# Nanobody substitutions against a (d)CMP kinase

The target is (d)CMP kinase from Spirochaetales.

Target sequence: MNNLRITVSSKSGCGNSTVSGMLARKLGLKLINYTFHDLAEEKKMDFEELCLLAENDDQYDLFVDKRQLELAACRKCIIASRLAIWLLKNADLKVYLEASPQVRAGRIARRESLSIDEASTAMAERDMRDHQRYLRLYGIDIDIYDFVDLVVDTEMGDQFYVVDQIIKKVKNI

Starting nanobody, numbered sequentially along the chain: EVQLVESGGGLVQAGESLRLSCAASGSLSDILLMGWYRQPPGKQREGVAAIILDEIINYAESVKGRFAISKANAKNTVYLQMNSLRPEDTAVYYCKVYLGLRSYWGQGTQVTVSS

Folding the sequences together gives this model.
């Protein structure tokens, strides 16, 4: 059980951080979630300056993705990121979390103290930017994930339901 | 302190092939991307092909099926095999490397395809 590499990907508003943290604890796996915050800390850069630089240069996104893959080399991990299911070819289990745009926007609005309209607009813009960027950068269409081992509709229950679905799939490896 | 040396450009007739190479030298830890861009006459520079994170290969749609990118890891060299060349492939071809948080360009090599 604890010698696995699991990838969990989703768009924002699908509960990936919570679900992946719970999975890591239950399965005794290391959670890998290397972000721009971690890059800024590692390189002693101002986070907001890093984000501005990354808007105009792909190398920062590439660095973060490479660091995540390097951390996963030791196995016994869960990689929770937008691209994990595509980038880690040798994962033992690939999971994608879904929710409707309306439910995602509601979760984002509550989390970030935004109106539904503000959350919907920001979410749609981010989804479009990410889709365009990942097609340009990697040739990956992030809306095509029918290759994964499991898709979980996060509207069907709470975080415990989602974790249970994933654990059931782990037991059938 | 990274240097990129392109070679293999030239003048060819439509339908012929060329092979470009780009040798990287210097301090080469953390190569994130090695690839090719081109600048057609009077146009903006555009991506052609890249090897990303050592494994992911991405091609521009206009060259899929005709061009092939490969690398020789021991030599830190990336190659672009260009088959079935067309006049619209005429451009200066540039090697590009992302290396950690820095990027480097070669000086370019001219490819001219006559009809």
């Amino acid at each position: 059980m604890n010698n696995l590499r699991i990838t969990v990907s989703s768009k924002s508003g699908c509960g990936n951080s919570t679900v992946s943290g719970m999975l890591a604890r239950k399965l005794g796996l290391k959670l890998i979630n290397y972000t721009f915050h971690d890059l800024a800390e590692e390189k002693k850069m101002d986070f907001e300056e890093l984000c501005l630089l990354a808007e105009n240069d792909d190398q920062y996104d590439l660095f973060v993705d490479k660091r995540q893959l390097e951390l996963a080399a030791c196995r016994k991990c869960i990689i929770a990121s937008r691209l994990a299911i595509w980038l880690l070819k040798n994962a033992d289990l690939k999971v994608y979390l879904e929710a409707s745009p309306q439910v995602r926007a509601g979760r984002i609005a509550r989390r970030e103290s935004l109106s539904i309209d503000e959350a919907s607009t920001a979410m749609a813009e981010r989804d479009m930017r990410d889709h365009q960027r990942y097609l340009r950068l990697y040739g990956i269409d992030i809306d095509i994930y029918d290759f994964v081992d499991l898709v979980v509709d996060t509207e069907m229950g709470d975080q415990f339901y989602v974790v249970d679905q994933i654990i059931k799939k782990v037991k059938n490896i | 302190e990274v240097q990129l040396v392109e070679s293999g450009g030239g003048l060819v007739q439509a339908g012929e092939s060329l092979r470009l190479s780009c040798a990287a030298s210097g301090s080469l830890s953390d190569i994130l991307l090695m690839g090719w861009y081109r600048q057609p006459p009077g146009k903006q520079r555009e991506g052609v092909a890249a090897i990303i994170l050592d494994e992911i290969i991405n091609y521009a749609e206009s060259v899929k099926g005709r061009f092939a990118i490969s690398k020789a890891n021991a030599k830190n060299t990336v190659y672009l095999q260009m088959n079935s060349l067309r006049p619209e492939d005429t451009a200066v071809y540039y090697c590009k490397v992302y290396l950690g948080l820095r990027s480097y360009w070669g000086q370019g090599t001219q490819v001219t395809v006559s009809s």

All structures and binding outcomes described here are computed predictions, not measurements.

Candidate 1. I52F/Y98Q changes two binder residues: Ile52 in CDR2, which rests against target Tyr138, and Tyr98 in CDR3, which lies over target Asp58, Gln59 and Leu62. The candidate scores far below the starting design. No reliable binding arrangement emerges, so neither substitution can be singled out.

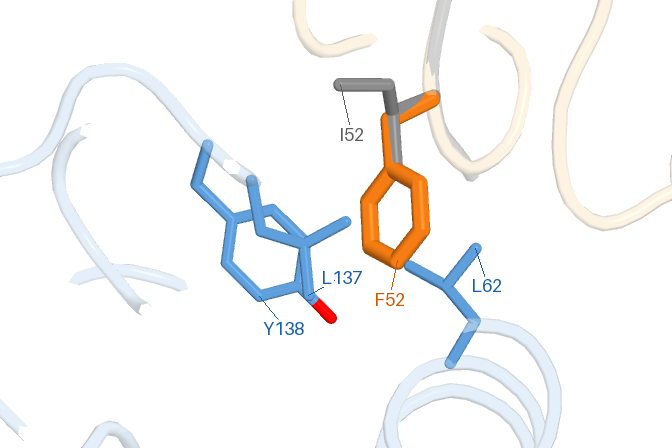
I52F laid onto the earlier pose, with the old side chain gray, the new one orange and target Leu62, Leu137 and Tyr138 blue. Only one of the repeated predictions is pictured each time, with dashes for its possible hydrogen bonds; the description keeps to bonds found in a majority of the models.

Candidate 2. I52Y alone replaces the isoleucine that touches target Tyr138. It is expected to reduce affinity, and the starting design stays. The tyrosine meets target Leu62, Leu137 and Tyr138 and hydrogen-bonds to the Leu137 backbone, but binder Asp30 loses its salt bridge to target Lys66. Accommodating a rigid ring may cost more than these contacts return.

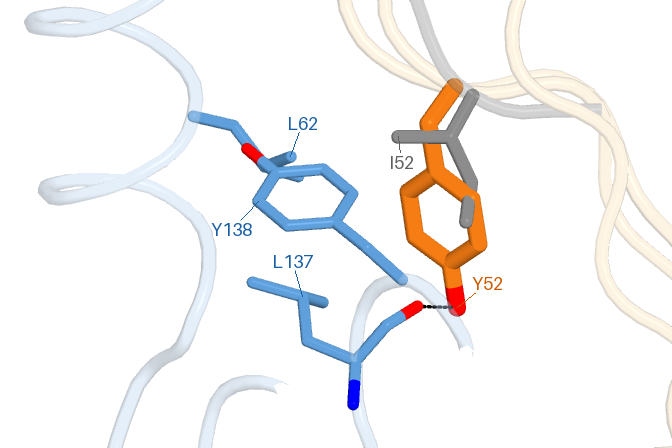
I52Y with target Leu62, Leu137 and Tyr138.

Candidate 3. L32M/R102H alters CDR1 Leu32, which contacts Leu62, Phe63 and Lys66 on a target helix, and CDR3 Arg102, which grazes target Gln59. Predicted to bind more tightly, this becomes the best design so far. Met32 keeps the leucine's partners and adds Gln59, while His102 remains peripheral. The flexible methionine may fit better here, though its effect is not isolated.

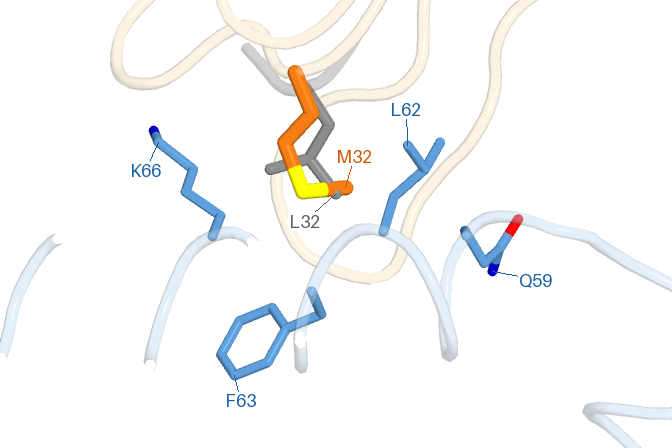
L32M with target Gln59, Leu62, Phe63 and Lys66.

Candidate 4. N58F replaces a CDR2 asparagine that touches target Tyr138 and hydrogen-bonds to the backbone of target Arg136 and Leu137. The result is expected to be a much weaker binder, and it cannot be placed on the target with confidence. A phenyl ring offers no hydrogen-bonding group to the target backbone, which probably explains the loss.

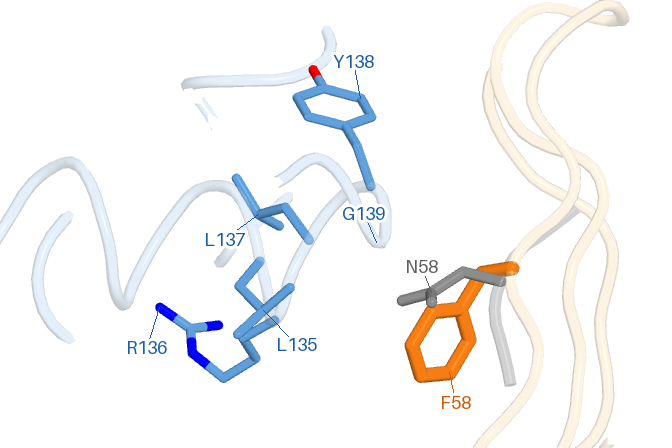
N58F with target Leu135, Arg136, Leu137, Tyr138 and Gly139.

Candidate 5. Y98I exchanges the tyrosine over target Asp58, Gln59 and Leu62 for a smaller, branched side chain. It scores above the best design so far and is carried forward. Binder Ile98 touches only Gln59, but two contacts lost in candidate 3 return: binder Ile31's backbone hydrogen bond to target Lys66, and binder Leu53's contact with target Tyr138. Removing bulk may let the neighbouring loops settle.

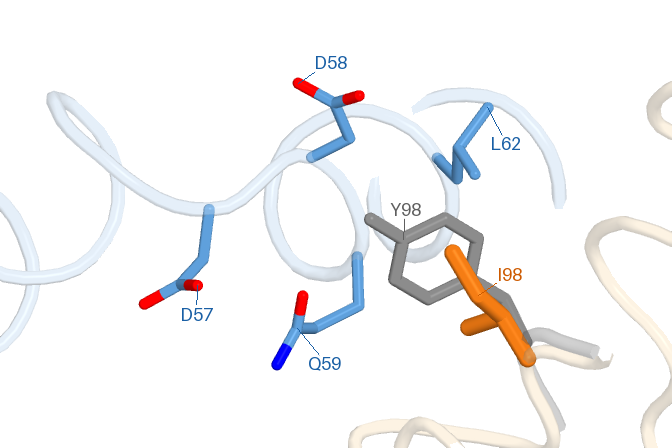
Y98I with target Asp57, Asp58, Gln59 and Leu62.

Candidate 6. M32L/I98Y reverts binder Met32, now against target Leu62, Phe63 and Lys66, and binder Ile98, against target Gln59. The pair is predicted to bind more weakly and is dropped. Leucine keeps the methionine's partners, and tyrosine regains target Asp58 and Leu62. Given candidate 5, the tyrosine is the likelier cause despite its wider reach.

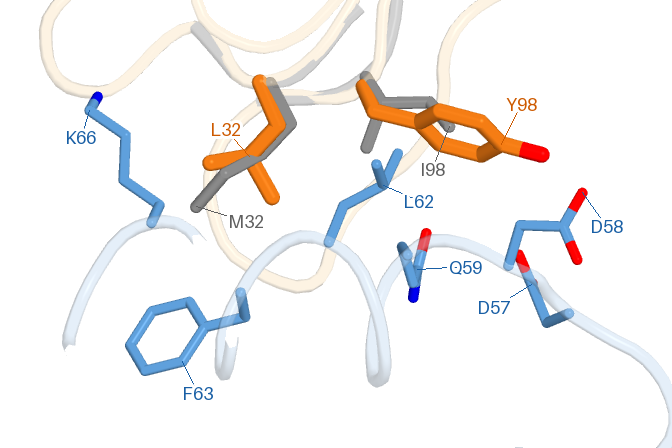
M32L/I98Y with target Asp58, Gln59, Leu62, Phe63 and Lys66.

Candidate 7. L53T/L101F replaces two binder leucines. Leu53 touches target Lys66 and Tyr138, while Leu101 sits among target Lys43, Gln59, Tyr60 and Phe63 and makes a backbone hydrogen bond to Gln59. The candidate scores far below the best design so far and yields no dependable pose. Lost hydrophobic surface at 53 or crowding at 101 could be responsible.

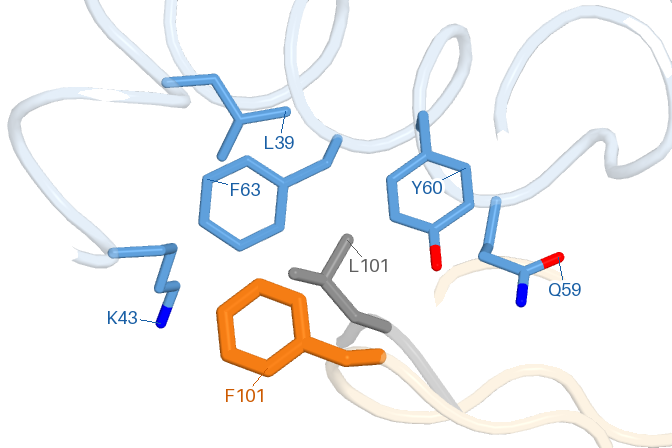
L101F laid onto the earlier pose, with target Leu39, Lys43, Gln59, Tyr60 and Phe63.

Candidate 8. I31E/G100M changes binder Ile31, with its backbone hydrogen bond to target Lys66, and binder Gly100, which brushes target Gln59 and Phe63. Together they are expected to reduce affinity sharply. The methionine reaches Phe63 and Lys66, but the glutamate hardly meets Lys66. The binder also loses Asp30's salt bridge and Leu101's backbone hydrogen bond, suggesting that the loops are displaced.

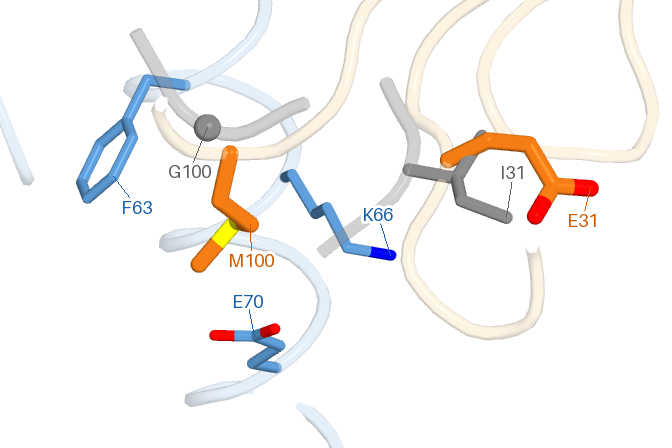
I31E/G100M with target Phe63, Lys66 and Glu70.

Candidate 9. L101V shortens the CDR3 leucine lodged among target Lys43, Gln59, Tyr60 and Phe63. The variant is predicted to bind far more weakly. Valine retains the other partners but loses both the packing and the backbone hydrogen bond with Gln59. Shorter and branched nearer the main chain, it probably cannot fill this site while keeping the backbone in position.

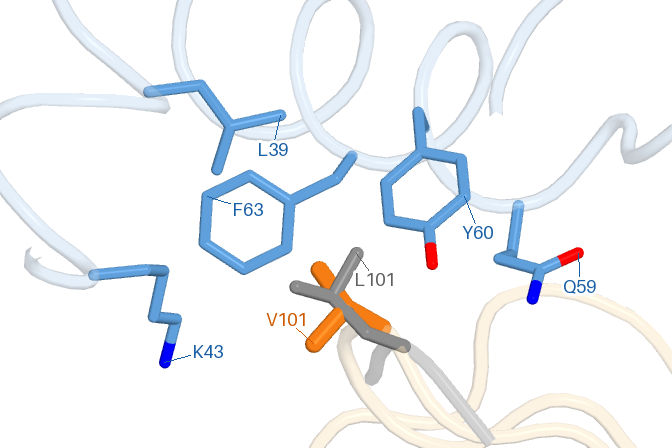
L101V with target Leu39, Lys43, Gln59, Tyr60 and Phe63.

Candidate 10. M32L/L53F changes the methionine against target Leu62, Phe63 and Lys66 and the leucine against target Lys66 and Tyr138. The pair is expected to enhance affinity, and both are kept. Binder Leu32 has the same partners as before, whereas Phe53 spreads across target Leu62, Asp65, Lys66, Leu69 and Tyr138. Elsewhere in the binder, Leu101 gains target Leu39, while Asp30 and Ile31 lose their polar bonds to Lys66. The broad ring, spanning helical segments, is the likely source of the gain, although it is not introduced alone.

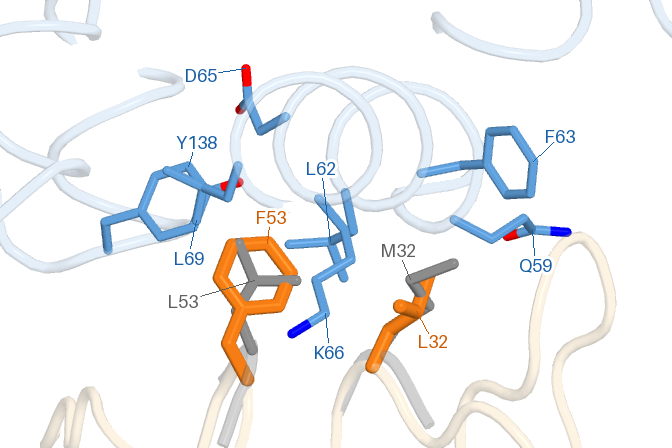
M32L/L53F with target Leu62, Phe63, Asp65, Lys66, Leu69 and Tyr138.

Candidate 11. I52M puts a flexible chain in place of the isoleucine on target Tyr138. Predicted binding is about the same, so isoleucine stays. Methionine additionally reaches target Leu62 and Leu137, apparently without benefit. Its flexibility may explain why it is tolerated where tyrosine is not.

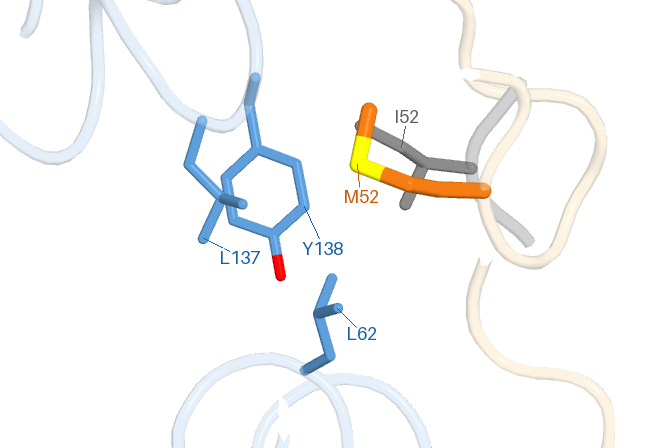
I52M with target Leu62, Leu137 and Tyr138.

Candidate 12. E55T removes a CDR2 charge that only skims target Lys89. It scores about level with the best design so far and is not retained. Threonine makes no lasting target contact, suggesting that this position contributes little.

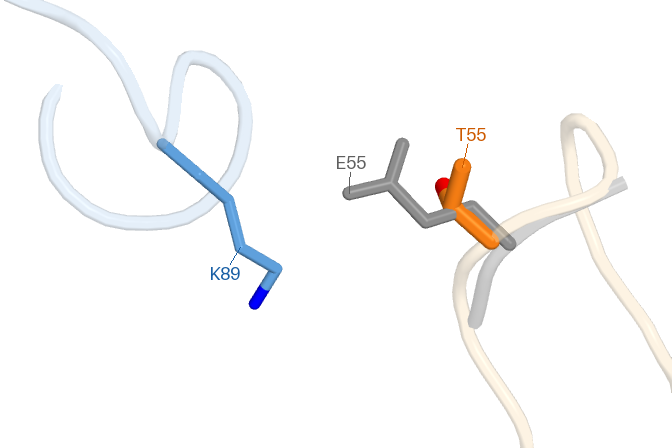
E55T with target Lys89.

Candidate 13. I98L/L99V alters binder Ile98, which touches target Gln59, and its neighbour Leu99, which has no consistent target partner. This candidate is expected to be a weaker binder. The new leucine adds target Leu62 and the valine stays out of contact, while binder Leu101 loses target Leu39. Altered branching at either position may shift CDR3.

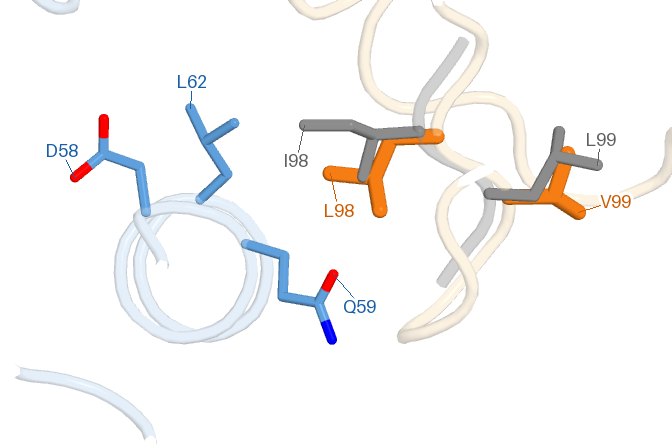
I98L/L99V with target Asp58, Gln59 and Leu62.

Candidate 14. G100I adds a branched side chain where glycine lightly contacts target Gln59 and Phe63. It scores far below the best design so far. Isoleucine now lies against Phe63, while binder Leu101 loses both Phe63 and target Leu39. As candidate 8 also suggests, bulk at 100 seems to unseat the adjacent leucine.

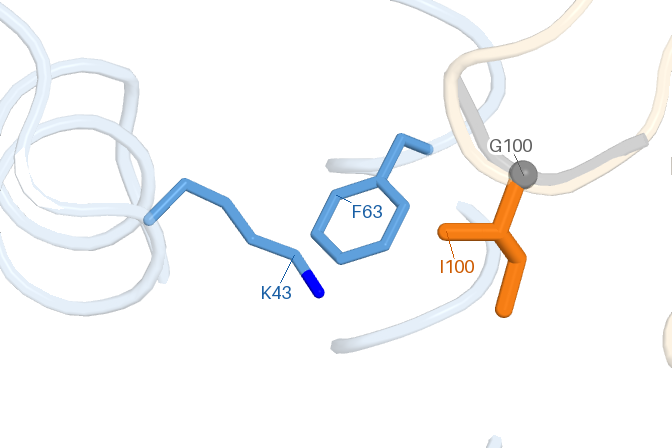
G100I with target Lys43 and Phe63.

Candidate 15. F53I/S103F replaces the ring spanning target Leu62, Asp65, Lys66, Leu69 and Tyr138, along with the CDR3 serine hydrogen-bonded to target Gln59. The candidate is predicted to bind much more weakly. Isoleucine keeps only Asp65 and Lys66, and the new phenylalanine merely grazes target Asp57 and Gln59. Both the reduced packing and the missing hydrogen bond may contribute.

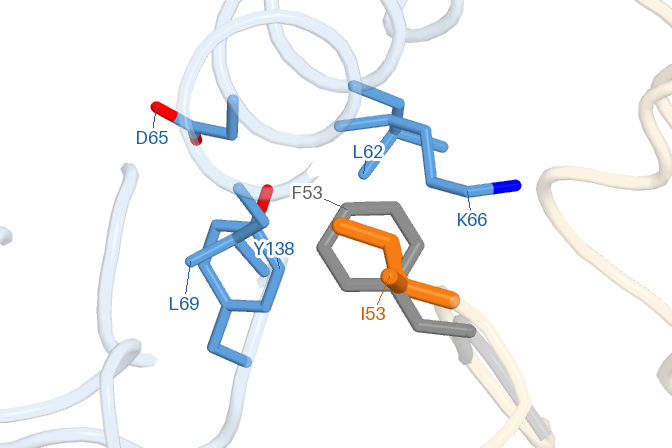
F53I with target Leu62, Asp65, Lys66, Leu69 and Tyr138.

Candidate 16. H102R restores arginine where histidine makes marginal contact with target Gln59. Expected affinity is essentially unchanged, and histidine stays. Arginine finds no steady partner, which suggests that position 102 plays little part in the gain of candidate 3.

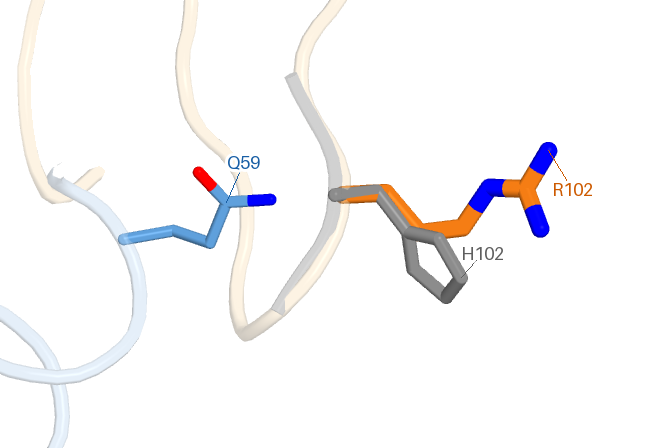
H102R with target Gln59.

Candidate 17. F53N substitutes a small polar amide for the ring on target Leu62, Asp65, Lys66, Leu69 and Tyr138. It is expected to reduce affinity greatly. The nanobody adopts a different pose, with the asparagine touching target Lys89 and hydrogen-bonding to the backbone of target Leu87. Hydrophobic packing at 53 thus appears to help hold the original orientation.

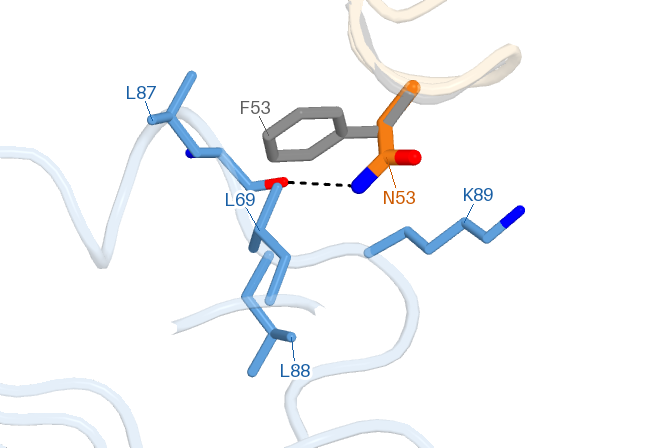
F53N, with the old binder laid onto the new pose beside target Leu69, Leu87, Leu88 and Lys89.

The best design overall is candidate 10, which differs from the start by L53F/Y98I/R102H. It scores far above the starting design, and its interface is predicted with confidence.

Final sequence: EVQLVESGGGLVQAGESLRLSCAASGSLSDILLMGWYRQPPGKQREGVAAIIFDEIINYAESVKGRFAISKANAKNTVYLQMNSLRPEDTAVYYCKVILGLHSYWGQGTQVTVSS

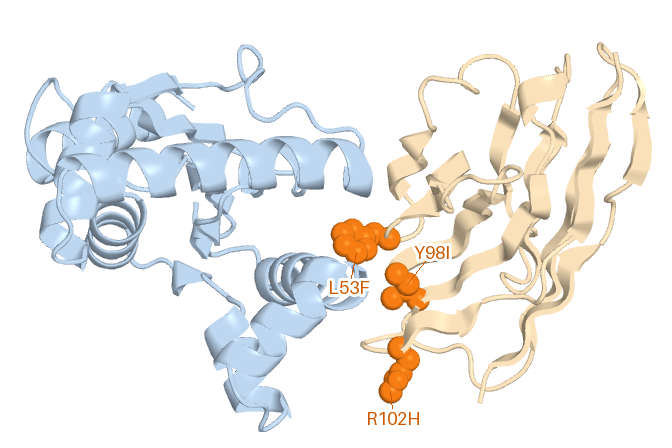
The final complex, with the target pale blue, the binder pale orange and the side chains that differ from the start as orange spheres.

The predictions favor a binder that covers this target's helical surface with closely fitted hydrophobic side chains. Phenylalanine at binder position 53 links target Leu62 and Leu69 with Tyr138. Leucine at 101 fits among target Leu39, Lys43, Tyr60 and Phe63, with glycine beside it at 100 and isoleucine preferred to tyrosine at 98. Leucine or methionine at 32, isoleucine or methionine at 52, and the untested Leu33 complete the binder's packing. The favored hydrogen bonds run from binder Asn58 to the backbone of target Arg136, and from binder Ser103 and the Leu101 backbone to target Gln59.

The predictions disfavor aromatic rings at binder positions 52 and 58, a small polar residue at 53, bulk at 100 and valine at 101. Phenylalanine at 101 or 103 is also suspect, though each is tried only alongside another substitution. Positions 55 and 102 appear to matter little, and the salt bridge to target Lys66 seems dispensable. Extra contacts do not by themselves improve predicted binding, especially when they disturb binder Leu101.